Scientist: How does a small helical binder grip a surface that mixes greasy side chains with charged ones? It has to cover the first kind without leaving the second buried and unpaired. That is the problem posed by this site on a component of the glycine reductase complex from Halobacteroidaceae.

Target: MAQYLIVTDNPLVKENVELDINYCESLDEVMITTRDLVHSRYKLITHPLSGSVKPVQSPYKSIILQKIKNNKLNYKSLRIIESAITKVEQFKKNYTDRDYPKEVLKDYQTIDFSLLQSGLEKI

Starting minibinder: SEEQLEELFKIFERILSFNGGESPEDVEDLVELMVAILENNGGFTSPRARKFVKELLKKVYKQ

Predicted starting complex, target first:
Amino acid sequence: MAQYLIVTDNPLVKENVELDINYCESLDEVMITTRDLVHSRYKLITHPLSGSVKPVQSPYKSIILQKIKNNKLNYKSLRIIESAITKVEQFKKNYTDRDYPKEVLKDYQTIDFSLLQSGLEKI
Amino acid sequence: SEEQLEELFKIFERILSFNGGESPEDVEDLVELMVAILENNGGFTSPRARKFVKELLKKVYKQ
């Protein structure tokens, strides 16, 4: 049976998705948790940063990973998550210093959930 | 449904308004995000999605 895991800081995902969830309190935690899971023999199913969305525009991210049967580190996944962490560090002040209205935070949650649902179609 | 689509466009308007004054590159990233959501979740063809997003940009940013 395929073993999937979602790493997310989005409460809407936590409340509405039945896959196993590693819930995080921040985007930084999502990225670090994802990197740790890749080292623990998971591979990325979804890209941690899409080419169409910069991390500075949304405080929410949901990532799907899959446990790998063999005991090999997935090098492609590692390169991707390390690049994403670097980009997040470049724009970190925009996440933590931005004053998001409550309505806008909920809007970003809805968008992230919609993107996650598209990723779930791959599994 | 038409109600779900109206709600989605209101979400897009708020996100665009909040990000007003961003660089042209950041606005283009938002455009691609909105097009992708319309294609994947709204059933839009790519040309139709791009047309709707362009009209929305004109509405929000022509001020």

Colleague: The binder lays two helices across the target. Helix 1 runs along the target's Asp107, Tyr108 and Ile111, while helix 2 reaches Leu115 and a loop carrying Lys54 and Gln57. Every structure and every change in binding here is a prediction, not a measurement.

Scientist: Take the starting design as the baseline, with mutations always in the binder. What happens with Ile15→Trp/Leu30→Asn? Ile15 rests on the target's Asp107, Tyr108 and Ile111, and Leu30 on its Gln57.

Colleague: The pair is predicted to diminish binding sharply, and no reliable bound arrangement emerges. Tryptophan may be too bulky and asparagine too polar, but their effects can't be separated.

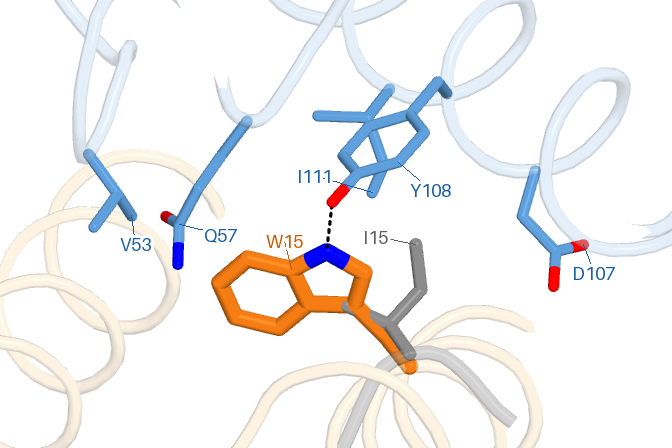
Ile15→Trp near the target's Asp107, Tyr108 and Ile111, with the old side chain gray, the new one orange and target residues blue. These views use one predicted model apiece and draw its polar contacts as dashes; the discussion ignores those that don't recur across predictions.

Scientist: And Arg14→Met/Glu22→Gln? Arg14 lies against the target's Glu103 and forms a salt bridge with Asp107; Glu22 forms one with the target's Arg98.

Colleague: This mutant is predicted to destabilize the complex severely, leaving its placement uncertain. Both replacements are neutral, so losing charge pairing is a plausible cause.

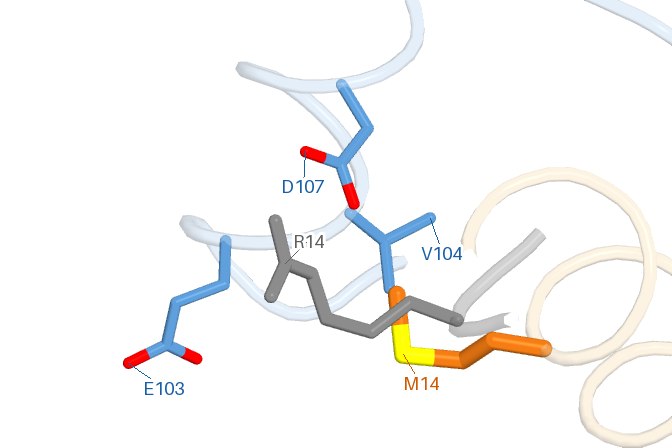
Arg14→Met beside the target's Glu103, Val104 and Asp107.

Scientist: Suppose the mutant is Glu22→Gln/Ala36→Leu, where Ala36 has no consistent partner on the target.

Colleague: That is predicted to boost binding, and it becomes the baseline. Gln22 only grazes the target's Arg98, while Leu36 settles against its Leu115. Added hydrophobic contact may be the benefit, though neither mutation appears alone. The Glu22 salt bridge looks dispensable here, which casts suspicion on Arg14→Met in the previous mutant.

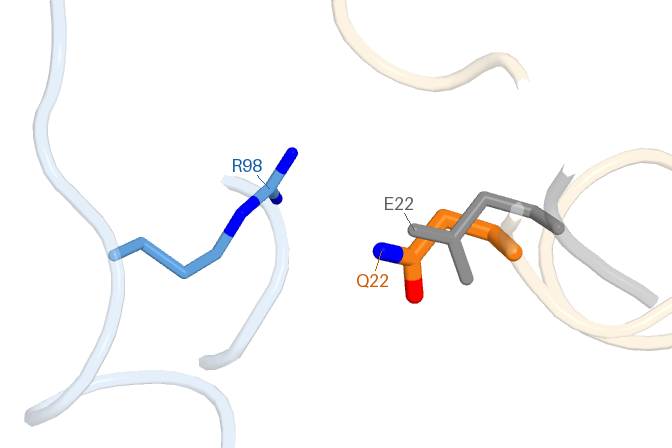
Glu22→Gln with the target's Arg98.

Scientist: What about Asn41→Ile? Asn41 hydrogen-bonds to the target's Ser114 in the starting design, but has no stable contact in this baseline.

Colleague: It is predicted to be harmful, so Asn41 stays. Ile41 leans on Ser114, the binder's Glu25 gains a salt bridge to the target's Lys54, and Leu33 loses the target's Val53. A serine hydroxyl may be a poor neighbour for a purely hydrocarbon side chain.

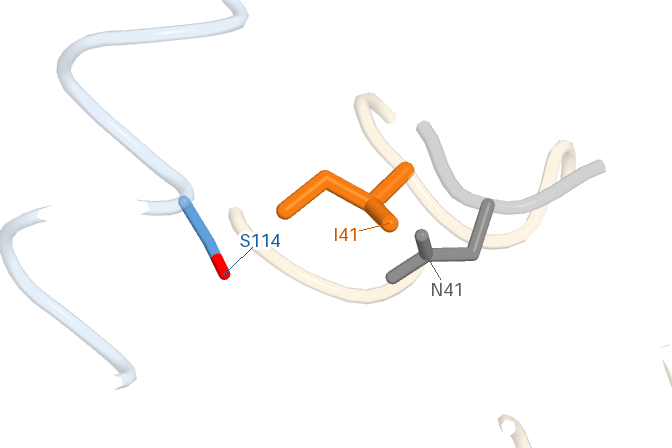
Asn41→Ile next to the target's Ser114.

Scientist: In Phe9→Lys/Glu32→Asp, Phe9 has no regular target contact and Glu32 just brushes the target's Ser52. How does that fare?

Colleague: The mutations are predicted to stabilize the complex, and both join the baseline. Neither new residue keeps a contact with the target. The binder's Glu25 pairs with the target's Lys54 and Leu33 leaves Val53, but both shifts also accompany Asn41→Ile, so the contacts don't explain the gain.

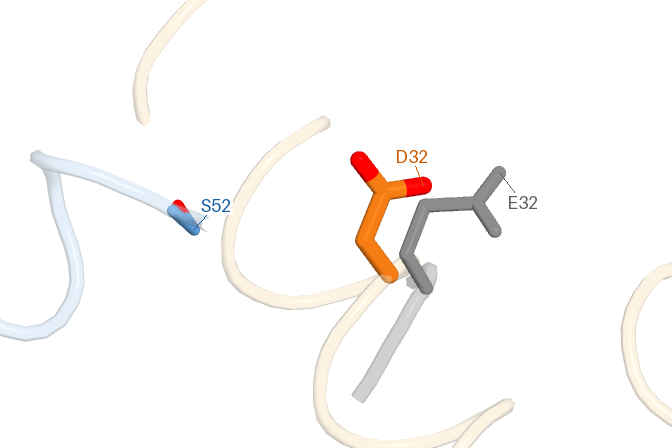
Glu32→Asp near the target's Ser52.

Scientist: In this baseline Asn41 does hydrogen-bond to the target's Ser114. What does Asn41→Ile do here?

Colleague: It is again predicted to diminish binding. Ile41 touches Ser114, but its side chain cannot hydrogen-bond. The binder's Ile15 and Leu33 also lose the target's Ile111, and Leu33 loses Leu115. Both backgrounds suggest that this edge prefers a polar side chain.

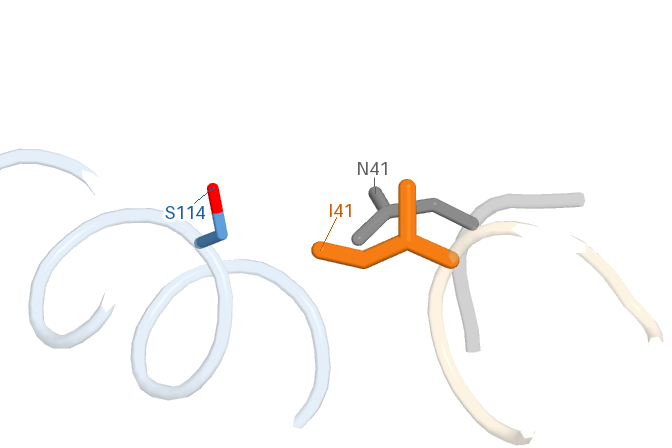
Asn41→Ile and the target's Ser114.

Scientist: Consider Ile11→His/Ile15→Pro. Ile11 covers the target's Asp107, Thr110 and Ile111, next to Ile15 on Asp107, Tyr108 and Ile111.

Colleague: Together they are predicted to be very harmful, with no dependable docking. Proline lacks the backbone amide hydrogen a helix needs, and histidine is more polar than isoleucine. Either could disrupt this stretch of packing.

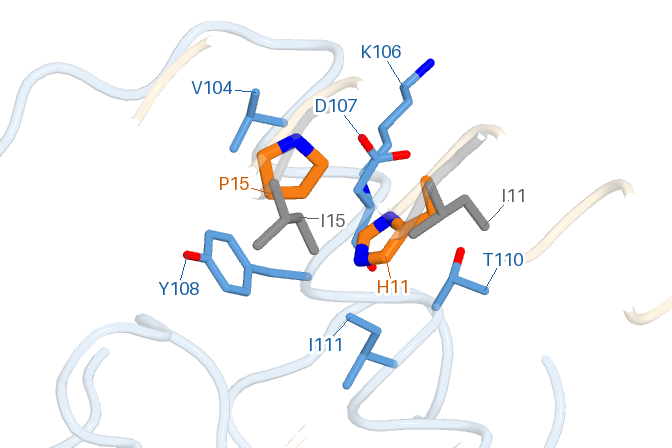
Ile11→His/Ile15→Pro overlaid on the baseline pose, by the target's Asp107, Tyr108, Thr110 and Ile111.

Scientist: How about Arg14→Met/Leu33→Thr? Arg14 now bridges to both Glu103 and Asp107 on the target, and Leu33 sits on its Ile111 and Leu115.

Colleague: Binding is predicted to diminish greatly, and the binder finds no convincing position. Methionine cannot pair with the acids, and threonine offers less hydrophobic surface than leucine. Both losses may contribute.

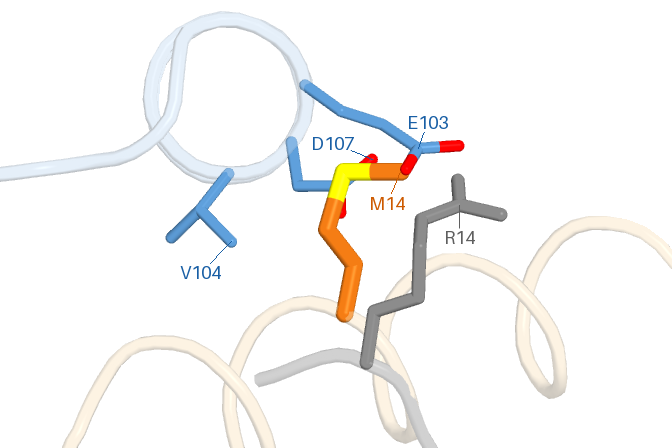
Arg14→Met overlaid on the baseline pose, by the target's Glu103, Val104 and Asp107.

Scientist: What does Leu30→Ala do alone, given that Leu30 lies against the target's Gln57?

Colleague: It is predicted to destabilize the complex strongly. Ala30 hardly reaches Gln57, and the binder's Phe18, Leu33 and Asn40 lose packing on the target's Arg98, Leu115 and Ser118, respectively. New polar links, including binder Asp26 to Arg98, fail to compensate. Leucine's bulk probably helps seat helix 2.

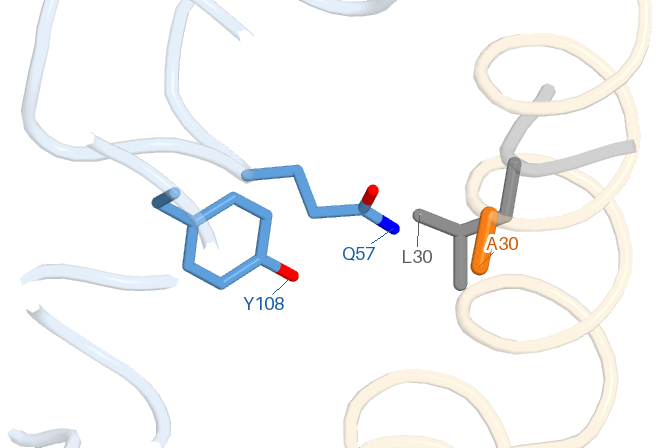
Leu30→Ala with the target's Gln57 and Tyr108.

Scientist: Then there is Ile11→Phe/Glu25→Gln. Ile11 meets the target's Asp107, Thr110 and Ile111, and Glu25 pairs with its Lys54.

Colleague: The combination is predicted to be highly harmful, and no trustworthy complex appears. The ring may crowd the target helix, or the missing charge may loosen the hold on the loop.

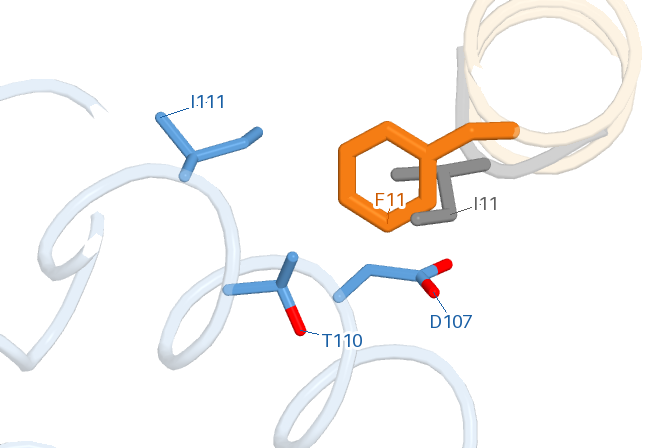
Ile11→Phe beside the target's Asp107, Thr110 and Ile111.

Scientist: Gln22 only skims the target's Gln57 and Arg98. What comes of Gln22→Met?

Colleague: Methionine is predicted to diminish binding. It finds no lasting partner, and the binder's Leu30 loses Gln57. This loop position may suit a polar side chain, although such faint contacts are thin evidence.

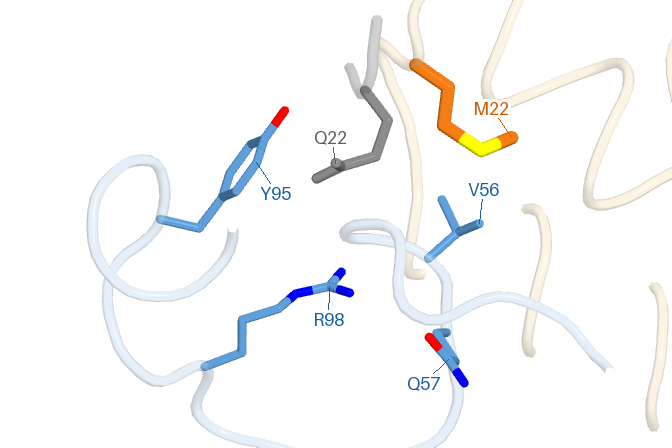
Gln22→Met near the target's Val56, Gln57, Tyr95 and Arg98.

Scientist: And Arg14→Leu/Leu30→Arg? That replaces the partner of the target's Glu103 and Asp107, along with the residue resting on its Gln57.

Colleague: The exchange is predicted to destabilize the complex drastically, with no credible binding mode. It takes a positive charge away from the acids and puts one by the loop bearing the target's Lys54, and either could be costly.

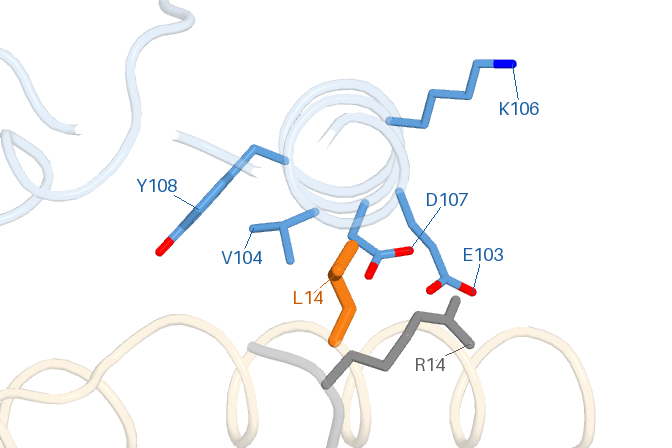
Arg14→Leu overlaid on the baseline pose, by the target's Glu103, Val104 and Asp107.

Scientist: Asn19 hydrogen-bonds to the target's Arg98 and Tyr108. How does Asn19→Trp compare?

Colleague: It is predicted to be harmful. Trp19 keeps a hydrogen bond to Tyr108 and packs against the target's Val56, Arg98 and Tyr100, while binder Asp29 picks up the target's Gln57. But the hydrogen bond to Arg98 goes, as do binder Ile15's contact with Ile111 and Leu33's with Leu115. The large ring may gain local contact at the expense of the wider fit.

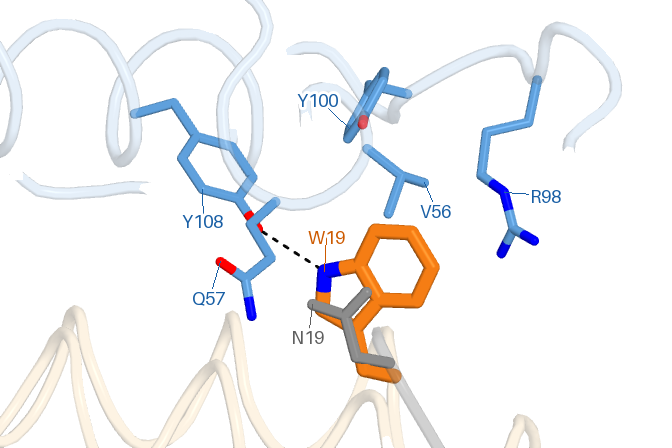
Asn19→Trp among the target's Val56, Arg98, Tyr100 and Tyr108.

Scientist: What of Asp26→Ala/Arg50→Lys? Asp26 makes a backbone hydrogen bond with the target's Gln57 and another hydrogen bond to its Tyr95. Arg50, in helix 3, has no steady partner on the target.

Colleague: These are predicted to be harmless but no improvement, so the baseline stands. Ala26 lightly touches the target's Val56, and Lys50 makes no regular contact. The lost hydrogen bonds apparently add little, perhaps because water can replace them.

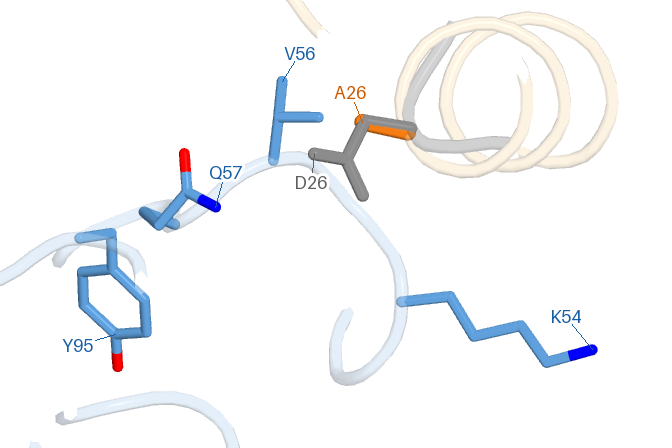
Asp26→Ala near the target's Lys54, Val56, Gln57 and Tyr95.

Scientist: Take Leu30→Phe/Asn41→Gly, which changes the residues meeting the target's Gln57 and Ser114.

Colleague: This mutant is predicted to diminish binding steeply, and its pose is unresolved. Phenylalanine may not fit leucine's space, while glycine removes the side-chain amide and tends to weaken helices.

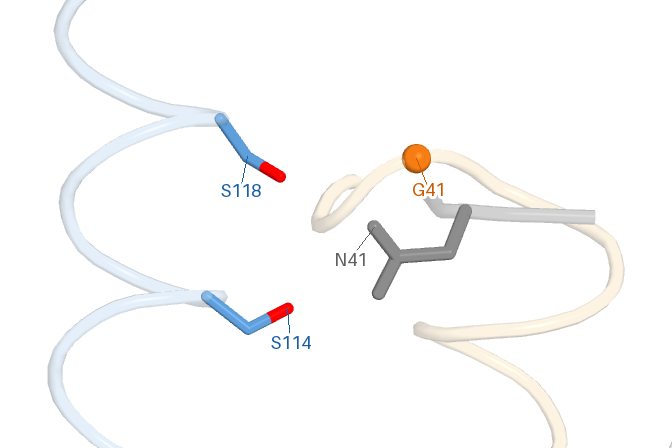
Asn41→Gly overlaid on the baseline pose, by the target's Ser114 and Ser118.

Scientist: Ile37 lies on the target's Ile111 and Leu115. Does Ile37→Leu matter?

Colleague: Binding is predicted to stay about the same, and the baseline keeps Ile37. Leu37 touches the same residues, suggesting that hydrophobic bulk matters more here than where the side chain branches.

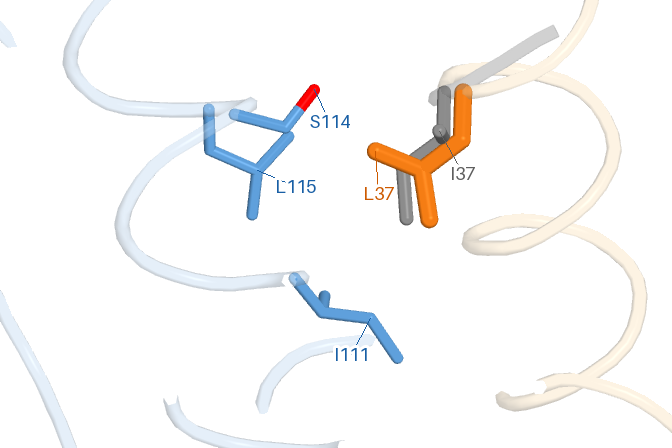
Ile37→Leu with the target's Ile111, Ser114 and Leu115.

Scientist: What happens with Leu30→Asp/Leu33→Gln, replacing the leucine on the target's Gln57 and the one on its Ile111 and Leu115?

Colleague: They are predicted to destabilize the complex greatly. The binder shifts: Asp30 forms a salt bridge with the target's Lys54, Glu25 loses its own, and Gln33 hydrogen-bonds to the target backbone at Gly51 and Ser52. Binder Phe18 also gains a backbone hydrogen bond with the target's Arg98. These polar links probably cannot repay the lost hydrophobic packing.

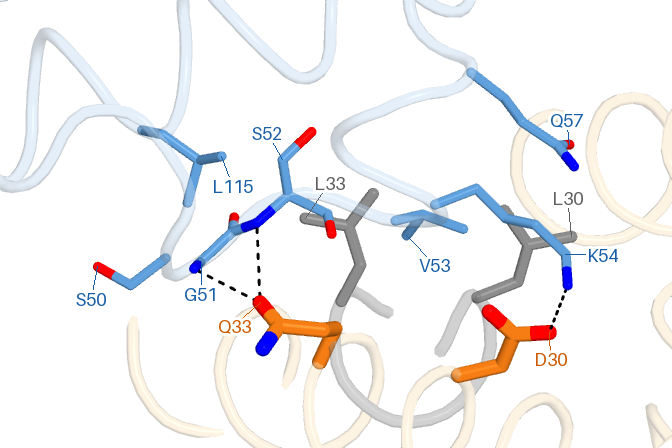
Leu30→Asp/Leu33→Gln near the target's Gly51, Ser52, Lys54, Gln57 and Leu115.

Scientist: And Leu33→Tyr by itself, from that same spot on the target's Ile111 and Leu115?

Colleague: Tyrosine is predicted to be helpful, and it enters the baseline. It keeps Ile111 and, in place of Leu115, reaches the target's Gly51, Ser52, Gln57 and Ser58. The binder's Asn19, Asp26 and Leu30 now meet the target's Val56, and Asp29 gains a backbone hydrogen bond with Gln57. Binder Ile11 and Ile15 give up Ile111, and Leu30 leaves Gln57. A ring with a polar tip seems well suited to spanning a greasy helix face and a polar loop.

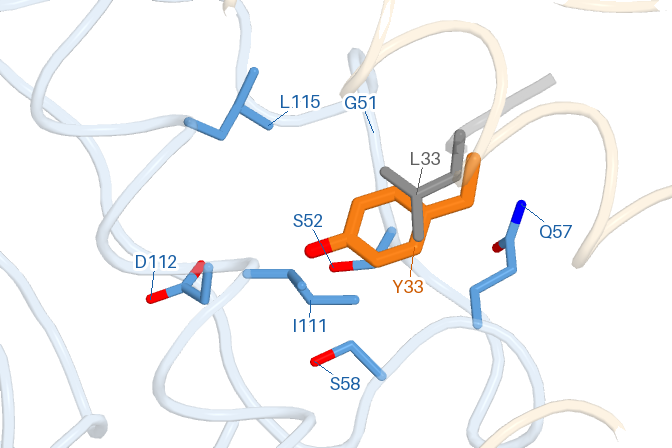
Leu33→Tyr among the target's Gly51, Ser52, Gln57, Ser58 and Ile111.

Scientist: With Leu30 now on the target's Val56 and Leu36 on its Leu115, what does Leu30→Ala/Leu36→His do?

Colleague: It is predicted to be very harmful. Ala30 makes a backbone hydrogen bond with the target's Gln57, and His36 turns toward its Ser50 and Val53. Binder Tyr33 and Ile11 gain contacts, but Asn19 and Asp26 lose Val56, and Asp26 loses its salt bridge to Lys54. Leu30→Ala is costly alone in the earlier baseline, so histidine's share is unclear.

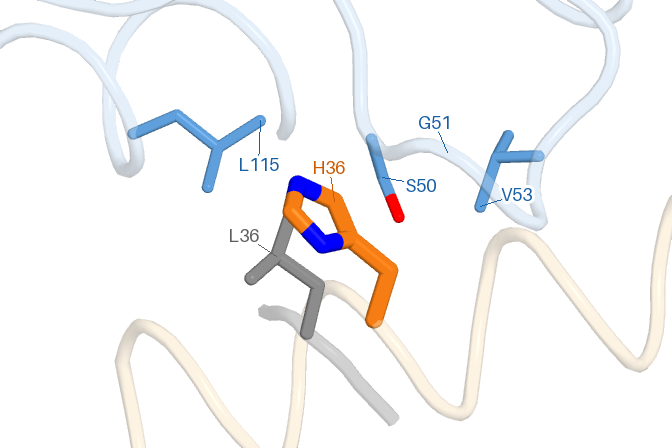
Leu36→His near the target's Ser50, Gly51, Val53 and Leu115.

Scientist: Which design comes out best overall?

Colleague: The one carrying Phe9→Lys/Glu22→Gln/Glu32→Asp/Leu33→Tyr/Ala36→Leu. It is predicted to boost binding greatly over the start, and its interface is modelled with confidence.

Final minibinder: SEEQLEELKKIFERILSFNGGQSPEDVEDLVDYMVLILENNGGFTSPRARKFVKELLKKVYKQ

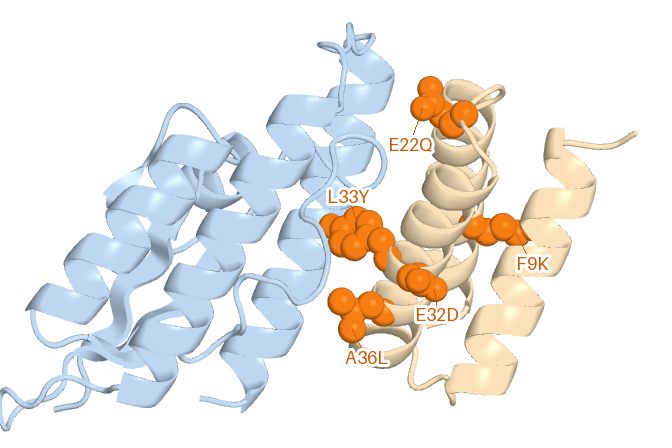
The whole final complex, with the target pale blue, the binder pale orange and side chains that differ from the start as orange spheres.

Scientist: So what does this target want from a binder?

Colleague: The predictions favor hydrophobic packing bordered by matched polar groups. On binder helix 1, Ile11 and Ile15 lie around the target's Asp107, Phe12 covers Ile111, and Phe18 rests by Tyr100 and Val104. Arg14 supplies a positive charge for the target's Glu103 and Asp107, and compact Asn19 hydrogen-bonds to Arg98 and Tyr108. The evidence for positions 11, 14 and 15 comes only from paired mutations, and positions 12 and 18 are never varied.

On helix 2, they favor Leu30 against the target's Val56, Tyr33 between its loop and Ile111, and aliphatic residues at 36 and 37 over Leu115, with isoleucine or leucine serving at 37. Binder Asp26 and Asp29 pair with the target's Lys54, though Asp26 looks replaceable in an earlier baseline. At the edges, polar Gln22 and Asn41 are preferred to methionine and isoleucine. The predictions argue against shrinking Leu30, enlarging Asn19 to tryptophan, putting proline in helix 1, removing Arg14's charge, or trading the hydrophobic packing of helix 2 for extra polar bonds.